Client: A phenylalanine in one loop of my target, a YqcC-like domain-containing protein from Paraglaciecola, lies against two loops of my nanobody.

The target: MIMTRSHKEVEILILKLEQSLREAMLWSSFAPSVEALQSKLPFALDTMLFEQWLQFVFIPKMTEIVNTQGILPQNMHLLPMAEQCFGAADNQSAHMQVIKQIDLIFAIS

The starting nanobody: QVQLVESGGGLVQAGGSLRLSCAASGFTFRIYTVHWYRQAPGKEREWVAAINIDTGETHYADSVKGRFTISRDNAKNTVYLQMNSLKPEDTAVYYCNVRAVDDRGIFASYWGQGTQVTVSA

The predicted pose of the binder on its target:
């Protein structure tokens, strides 16, 4: 059975994502500039690292959708970018495991 | 031009120790974290440890906790990885990775060339 995503499940996963990024020292105390956040490239690759995109673009957007009960996106594939940027995960890499769970919950049946 | 120079690799017997260095020069950007990664032949790159340059906070992969210690010397713009109780499975090329932010708020990371660590049985 394909797991069905819900706003509650998304809320739980984005909290776990933040925690796992902090534990891997990938959570930044510095925000990207307004100019950096206006990047037109996928994942803002020209102005920030993937972890800044997760922290400052992805998590805030998902949090807003959860808080407003808005429409959740379809067909999210974060894991390939995470593997490129963080290296291949083993079972001990918490942030990679959470990213796998995010991709699974957003898979379309 | 930004340069990262890793050093301190070599051949050591199991149970031995090595200290790796990552010296940064030519940065006009603010370095905020330094990470160590390693890659064994035929394997994917694996995260090892990280340090926050401002606070000194450190984090380690489970496979190296208690054996490896990351530290900094901000005056020399250098980060160290003290590796104790080395095991053959620690054999890899070790890379430092510097994460920095410029005055426009643009983030980037920079990789060193790597230094080989070989641990014989």

Consultant: That is the target's Phe30, numbering each chain sequentially rather than by an antibody scheme. It meets the binder's Arg30 in CDR1 and Phe107 in CDR3, while CDR2 covers the target's Met25. All structures and binding effects here are computed, with no experiment behind them.

Client: What is the expected outcome of R99N/F107W in the binder?

Consultant: Binding is likely much impaired relative to the start, and the mutant has no reliable pose. In CDR3, Arg99 forms a salt bridge with the target's Glu51, which short, neutral asparagine cannot replace. Phe107 sits among the target's Phe30, Ala31, Pro32, Met48 and Gln52, where tryptophan may fit less well.

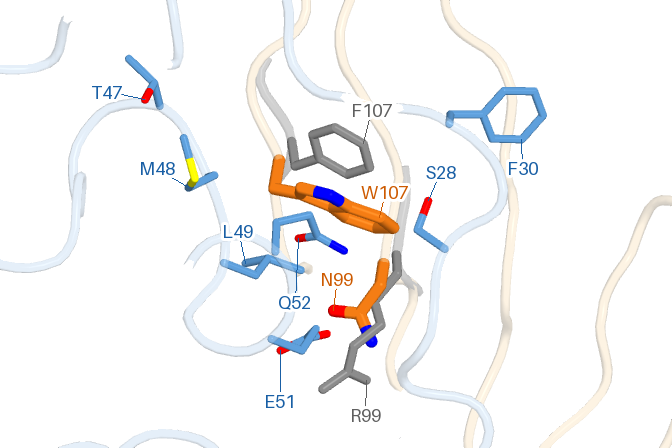
F107W/R99N overlaid on the earlier pose, with old side chains gray, new ones orange and target residues, including Phe30, Met48 and Glu51, blue. Each close-up shows one of several predicted models, with close polar atoms joined by dashes; the text goes by what most predictions agree on, which may be fewer bonds.

Client: Is binding gained or reduced with A50F/F107N?

Consultant: Sharply reduced, the prediction says, with no dependable placement. Ala50 in CDR2 touches the target's Met25, so a ring there may crowd it. Asparagine at 107 puts a small polar group into mostly nonpolar surroundings.

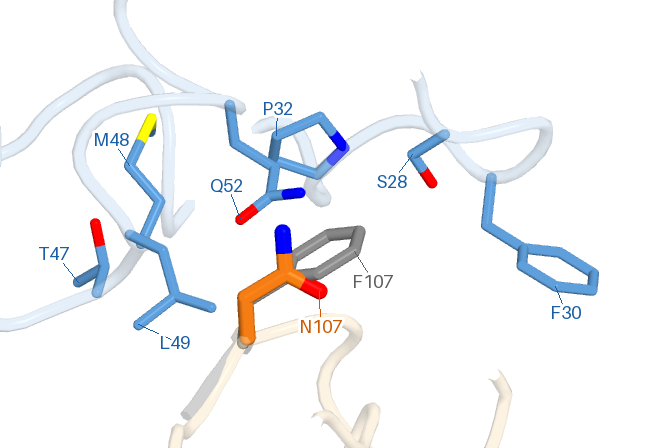
F107N overlaid on the earlier pose, near target Phe30, Pro32 and Met48.

Client: How would R30W/Y32S/G105R change engagement with the target?

Consultant: It greatly weakens modelled engagement and leaves the pose uncertain. The binder's Arg30 rests on the target's Phe30, and its Tyr32, also in CDR1, hydrogen-bonds to the target's Gln52. Gly105 in CDR3 pairs backbone to backbone with the target's Ser33, a close approach that a long side chain might disturb. The three effects cannot be separated.

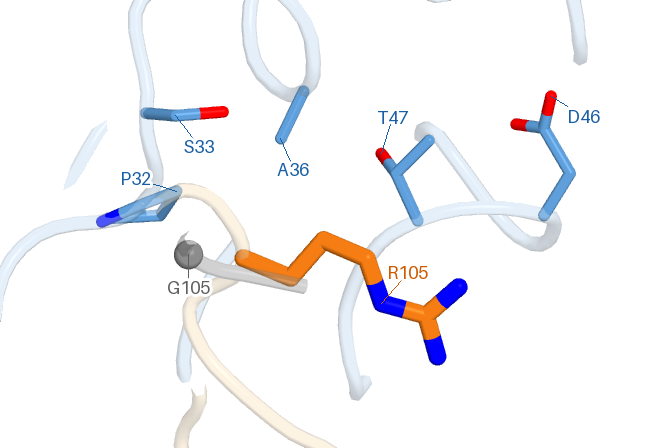
G105R overlaid on the earlier pose, near target Pro32, Ser33 and Ala36.

Client: Does H59Y/G105K favour or disfavour binding?

Consultant: It strongly disfavours predicted binding, and no convincing complex emerges. His59 in CDR2 hydrogen-bonds to the backbone of the target's Glu23 and touches Met25. Tyrosine may be too long there, while lysine again burdens the glycine position.

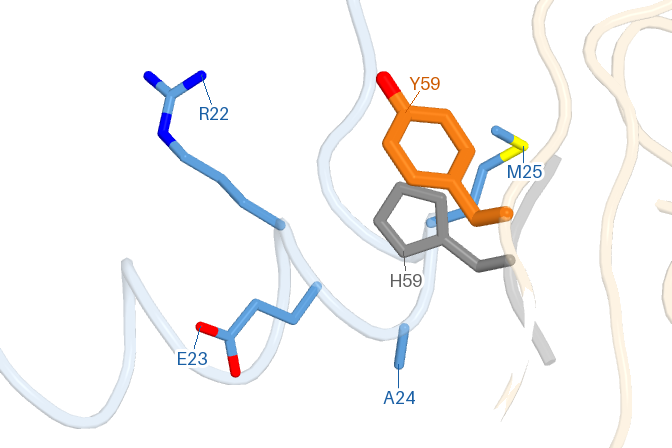
H59Y beside target Glu23, Ala24 and Met25.

Client: What should I expect from N52V/G105Y?

Consultant: Likely a large loss against the running best, without a trustworthy pose. Asn52 in CDR2 only grazes the target's Met25, so suspicion falls more on replacing Gly105, whose flexibility may help its backbone reach the target's Ser33.

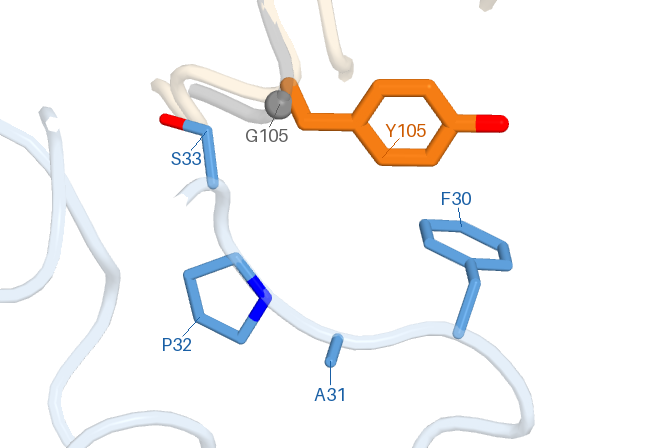
G105Y beside target Phe30, Ala31, Pro32 and Ser33.

Client: Do I gain or lose binding with Y32F/S109N?

Consultant: You lose predicted binding, though less severely, and the pose is unresolved. Phenylalanine lacks the hydroxyl for bonding to the target's Gln52, and asparagine adds polar bulk where Ser109 in CDR3 meets the target's Leu49. Either could be responsible.

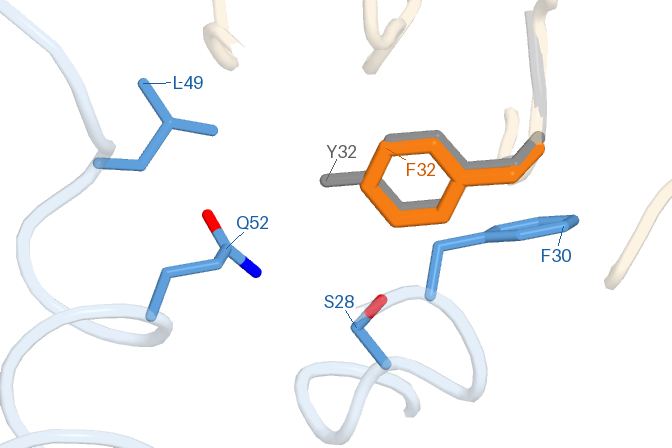
Y32F beside target Phe30, Leu49 and Gln52.

Client: What would A50L/R99E do to engagement?

Consultant: It is predicted to weaken it greatly, with no settled position on the target. Glutamate at 99 would face the target's Glu51, presumably turning attraction into repulsion. Leucine also enlarges the small side chain next to the target's Met25.

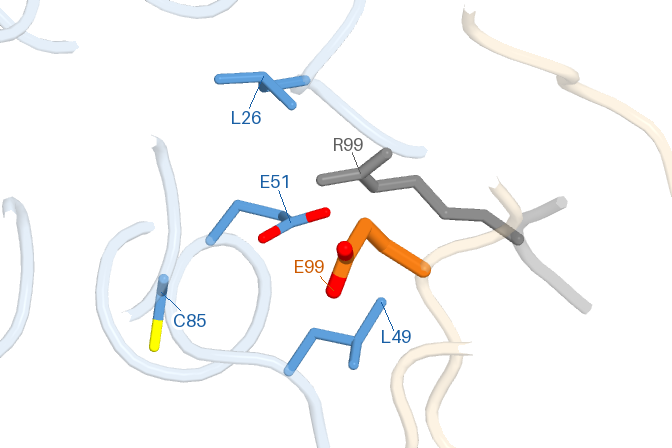
R99E overlaid on the earlier pose, near target Leu49, Glu51 and Cys85.

Client: Is Y32D/R99S favourable or unfavourable for binding?

Consultant: Very unfavourable in the model, which cannot place it reliably. Serine gives up the salt bridge to the target's Glu51 and probably the reach to Leu49. Aspartate at 32 brings negative charge toward the same acidic neighbourhood.

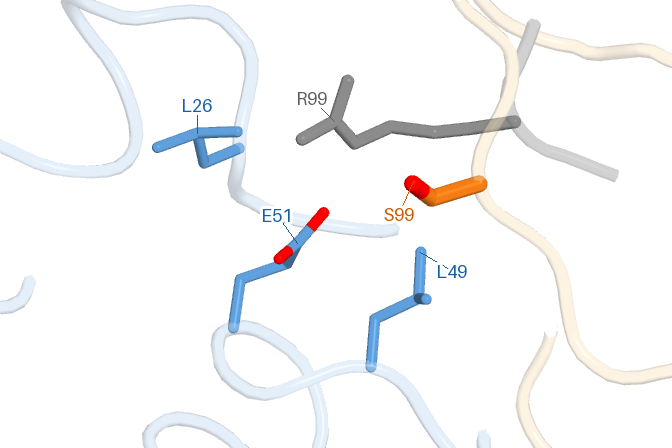
R99S overlaid on the earlier pose, near target Leu26, Leu49 and Glu51.

Client: How is T58A/I106Y expected to compare with the running best?

Consultant: Binding is likely improved, so this mutant becomes the running best. Ile106 in CDR3 touches only the target's Thr47, whereas tyrosine also reaches Glu35 and Ala36 on a helix. Position 58 in CDR2 makes no lasting contact either way. The broader ring is a plausible explanation, although neither change appears alone.

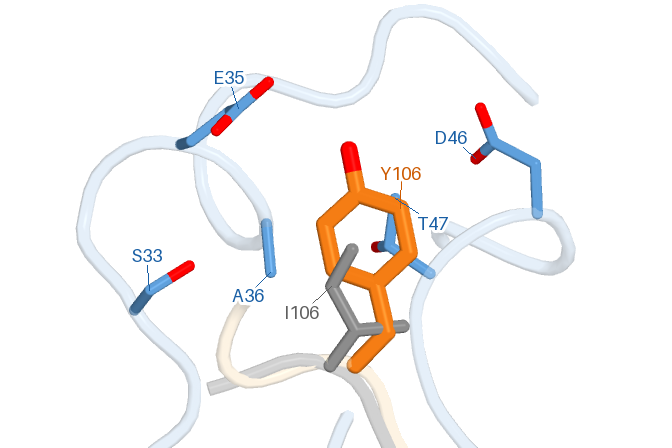
I106Y beside target Glu35, Ala36 and Thr47.

Client: Is binding gained or reduced by adding N52S/H59F/F107Y?

Consultant: Heavily reduced, as computed, with no credible pose. Phenylalanine at 59 cannot make histidine's hydrogen bond to the target's Glu23, and serine shortens a marginal contact with Met25. Tyrosine at 107 may struggle to accommodate its hydroxyl where phenylalanine nestles among the target's Phe30, Pro32, Met48 and Leu49.

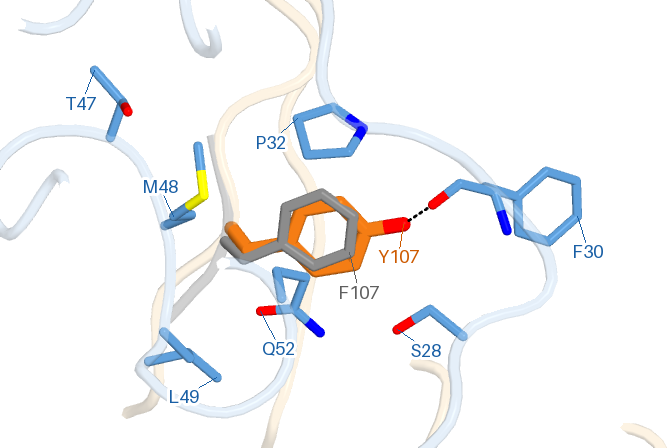
F107Y beside target Phe30, Pro32, Met48 and Leu49.

Client: How would G105D/F107P affect engagement?

Consultant: Predicted engagement is far weaker, and the placement is doubtful. Phe107 pairs its backbone with the target's Thr47, and proline removes both the aromatic ring and the backbone NH. Aspartate adds charge where Gly105 skims the target's Pro32 and Ser33.

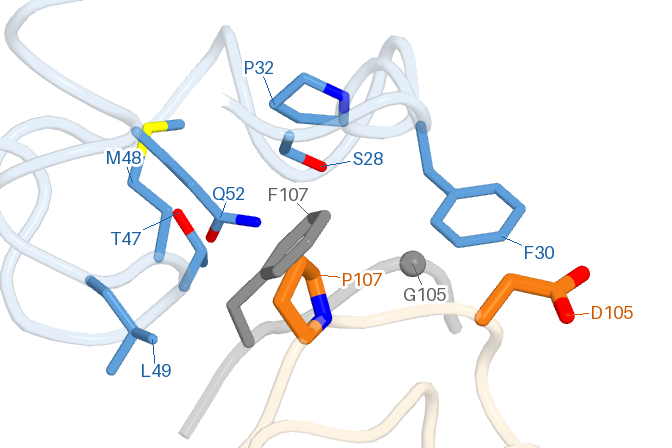
F107P/G105D beside target Phe30, Pro32 and Thr47.

Client: Does Y32W/H35V/S109V favour binding or disfavour it?

Consultant: It markedly disfavours modelled binding and yields no firm pose. In the running best, Tyr32 touches the target's Phe30 and bonds to Gln52, His35 in CDR1 meets the target's Met25, and Ser109 meets its Leu49. Tryptophan may be too bulky, but either valine could also disturb the fit.

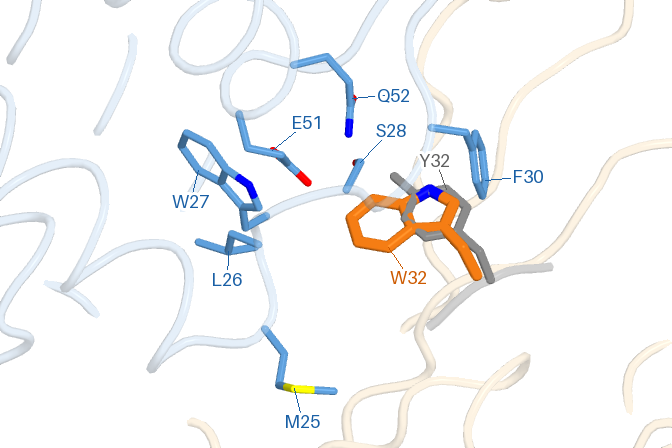
Y32W overlaid on the earlier pose, near target Phe30, Glu51 and Gln52.

Client: What is the expected result of R30Y/I51M/H59I?

Consultant: Likely better binding, and all three changes carry forward. Ile59 gives up histidine's contacts with the target's Glu23 and lies against Ala24 and Met25, a nonpolar patch that may suit it. Tyr30 keeps the contact with the target's Phe30, and Met51 in CDR2, like the isoleucine before it, only brushes Met25.

The binder's Asn52 and Glu57 now press on that target methionine as His35 and Ala50 leave it, and Phe107 loses the target's Leu49. No single change can take the credit.

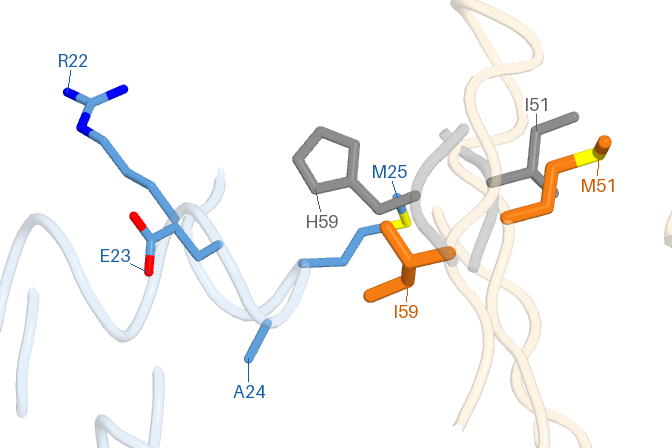
H59I/I51M beside target Glu23, Ala24 and Met25.

Client: Is binding gained or lost with R99Y/Y106T?

Consultant: The predicted loss is large, with no reliable pose. Tyrosine at 99 cannot form the salt bridge to the target's Glu51. Threonine is probably too short to replace Tyr106, which here hydrogen-bonds to the target's Glu35 and covers Ala36 and Thr47.

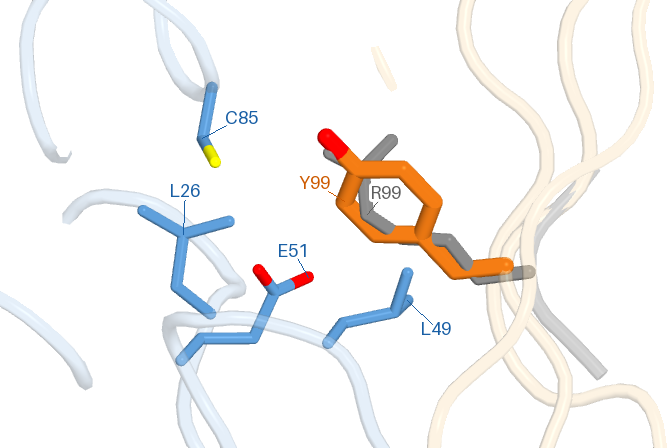
R99Y overlaid on the earlier pose, near target Leu49, Glu51 and Cys85.

Client: How would D54S/Y106F alter engagement?

Consultant: It leaves predicted engagement about the same, so the running best stands. Phe106 loses the hydrogen bond but still covers the target's Glu35, Ala36 and Thr47, suggesting that the ring matters more than the hydroxyl. Serine at 54 in CDR2 drops only a faint contact with the target's Phe30.

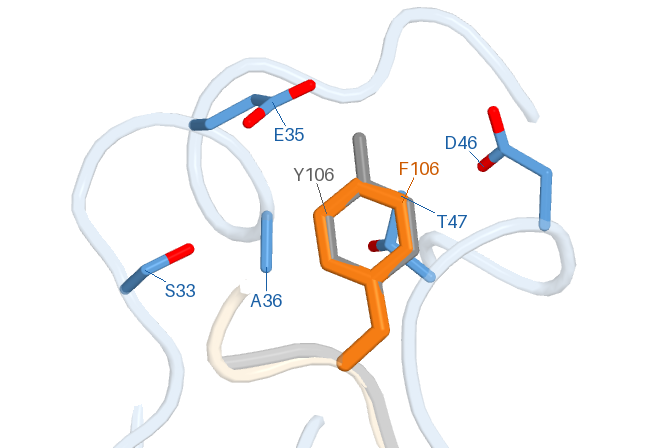
Y106F beside target Glu35, Ala36 and Thr47.

Client: Does Y30H/Y32M work for or against binding?

Consultant: It favours predicted binding and becomes the running best. Both new side chains still touch the target's Phe30, while Met32 gives up the hydrogen bond to Gln52, which is thus dispensable here. Flexible methionine may fit the ring more comfortably, but the contacts alone do not explain the gain.

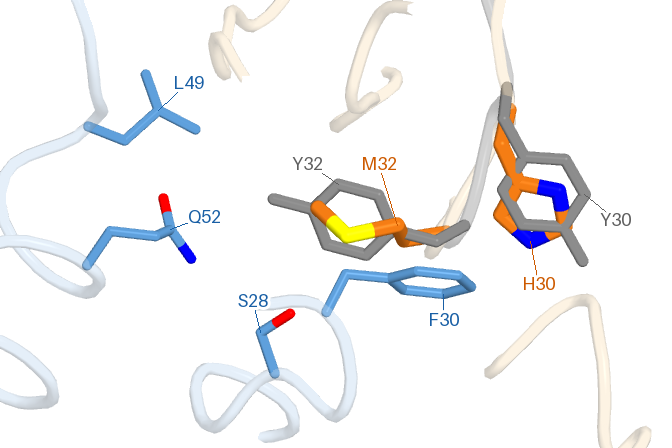
Y32M/Y30H beside target Phe30, Leu49 and Gln52.

Client: What outcome is expected for G105Q/F107W?

Consultant: Binding is likely impaired relative to the running best, though the mutant keeps a pose. Gln105 touches the target's Pro32 and Ser33 but loses glycine's backbone bond to Ser33. Trp107 keeps its backbone bond to the target's Thr47, yet trades Ala31 and Pro32 for Ser28. The binder's His30 also leaves the target's Phe30, and a new hydrogen bond from Arg99 to the backbone of the target's Cys85 apparently fails to compensate.

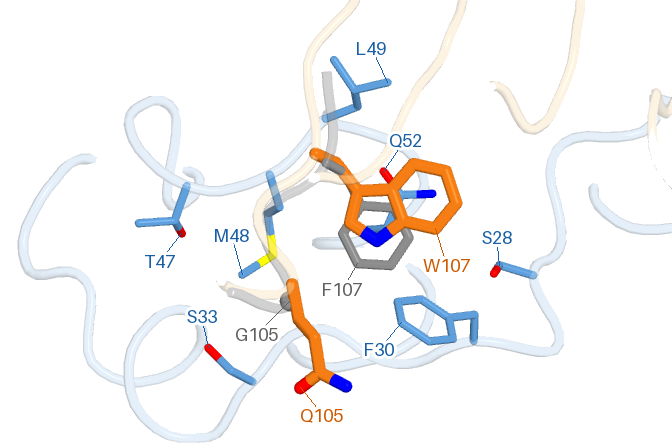
F107W/G105Q beside target Ser28, Phe30, Ser33 and Thr47.

Client: Is binding gained or reduced with F107M/A108V/S109F?

Consultant: Greatly reduced in the prediction, with no dependable pose. Methionine is nonpolar but lacks the flat face that Phe107 offers the target's Phe30 and its neighbours. Ala108 and Ser109 are small CDR3 residues beside the target's Leu49, so enlarging both may cause crowding.

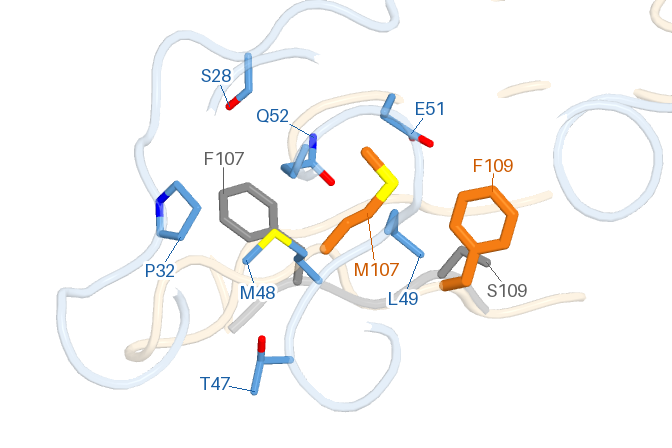
F107M/S109F overlaid on the earlier pose, near target Pro32, Met48 and Leu49.

Client: Which design comes out best overall?

Consultant: The one carrying R30H/Y32M/I51M/T58A/H59I/I106Y. Its predicted binding is far better than the start's, and its interface is modelled with confidence.

Its sequence: QVQLVESGGGLVQAGGSLRLSCAASGFTFHIMTVHWYRQAPGKEREWVAAMNIDTGEAIYADSVKGRFTISRDNAKNTVYLQMNSLKPEDTAVYYCNVRAVDDRGYFASYWGQGTQVTVSA

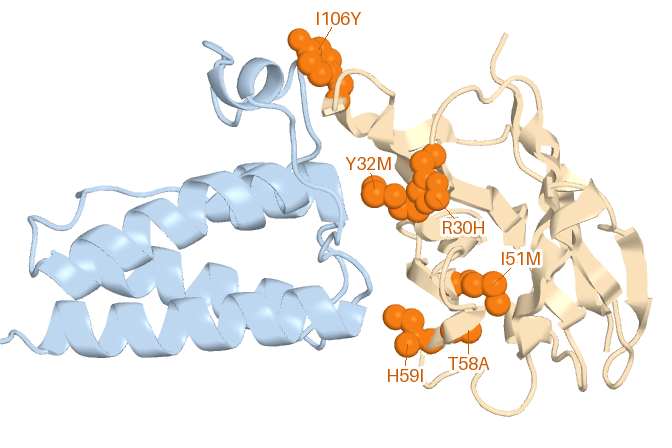
The final complex, with the target pale blue, the binder pale orange and side chains that differ from the start as orange spheres.

Client: What does this target want from a binder?

Consultant: The predictions favour a CDR3 with phenylalanine at 107, seated among the target's Phe30, Pro32, Met48 and Leu49 and backbone-bonded to Thr47. They favour arginine at 99 for the target's Glu51, glycine at 105 for backbone pairing with Ser33, and an aromatic ring at 106 over Ala36 and Thr47.

Around that core, they favour the binder's His30 and Met32 against the target's Phe30, and Ile59, Asn52 and Glu57 around the target's Met25. Shape seems to count for more than side-chain hydrogen bonds here, since those from binder positions 32, 59 and 106 are all absent from the best design.

They argue against replacing Arg99, Gly105 or Phe107, and more tentatively against larger side chains at 50 and 109, or phenylalanine and tyrosine at 59. Every mutant combines several changes, so each single-position preference remains an inference.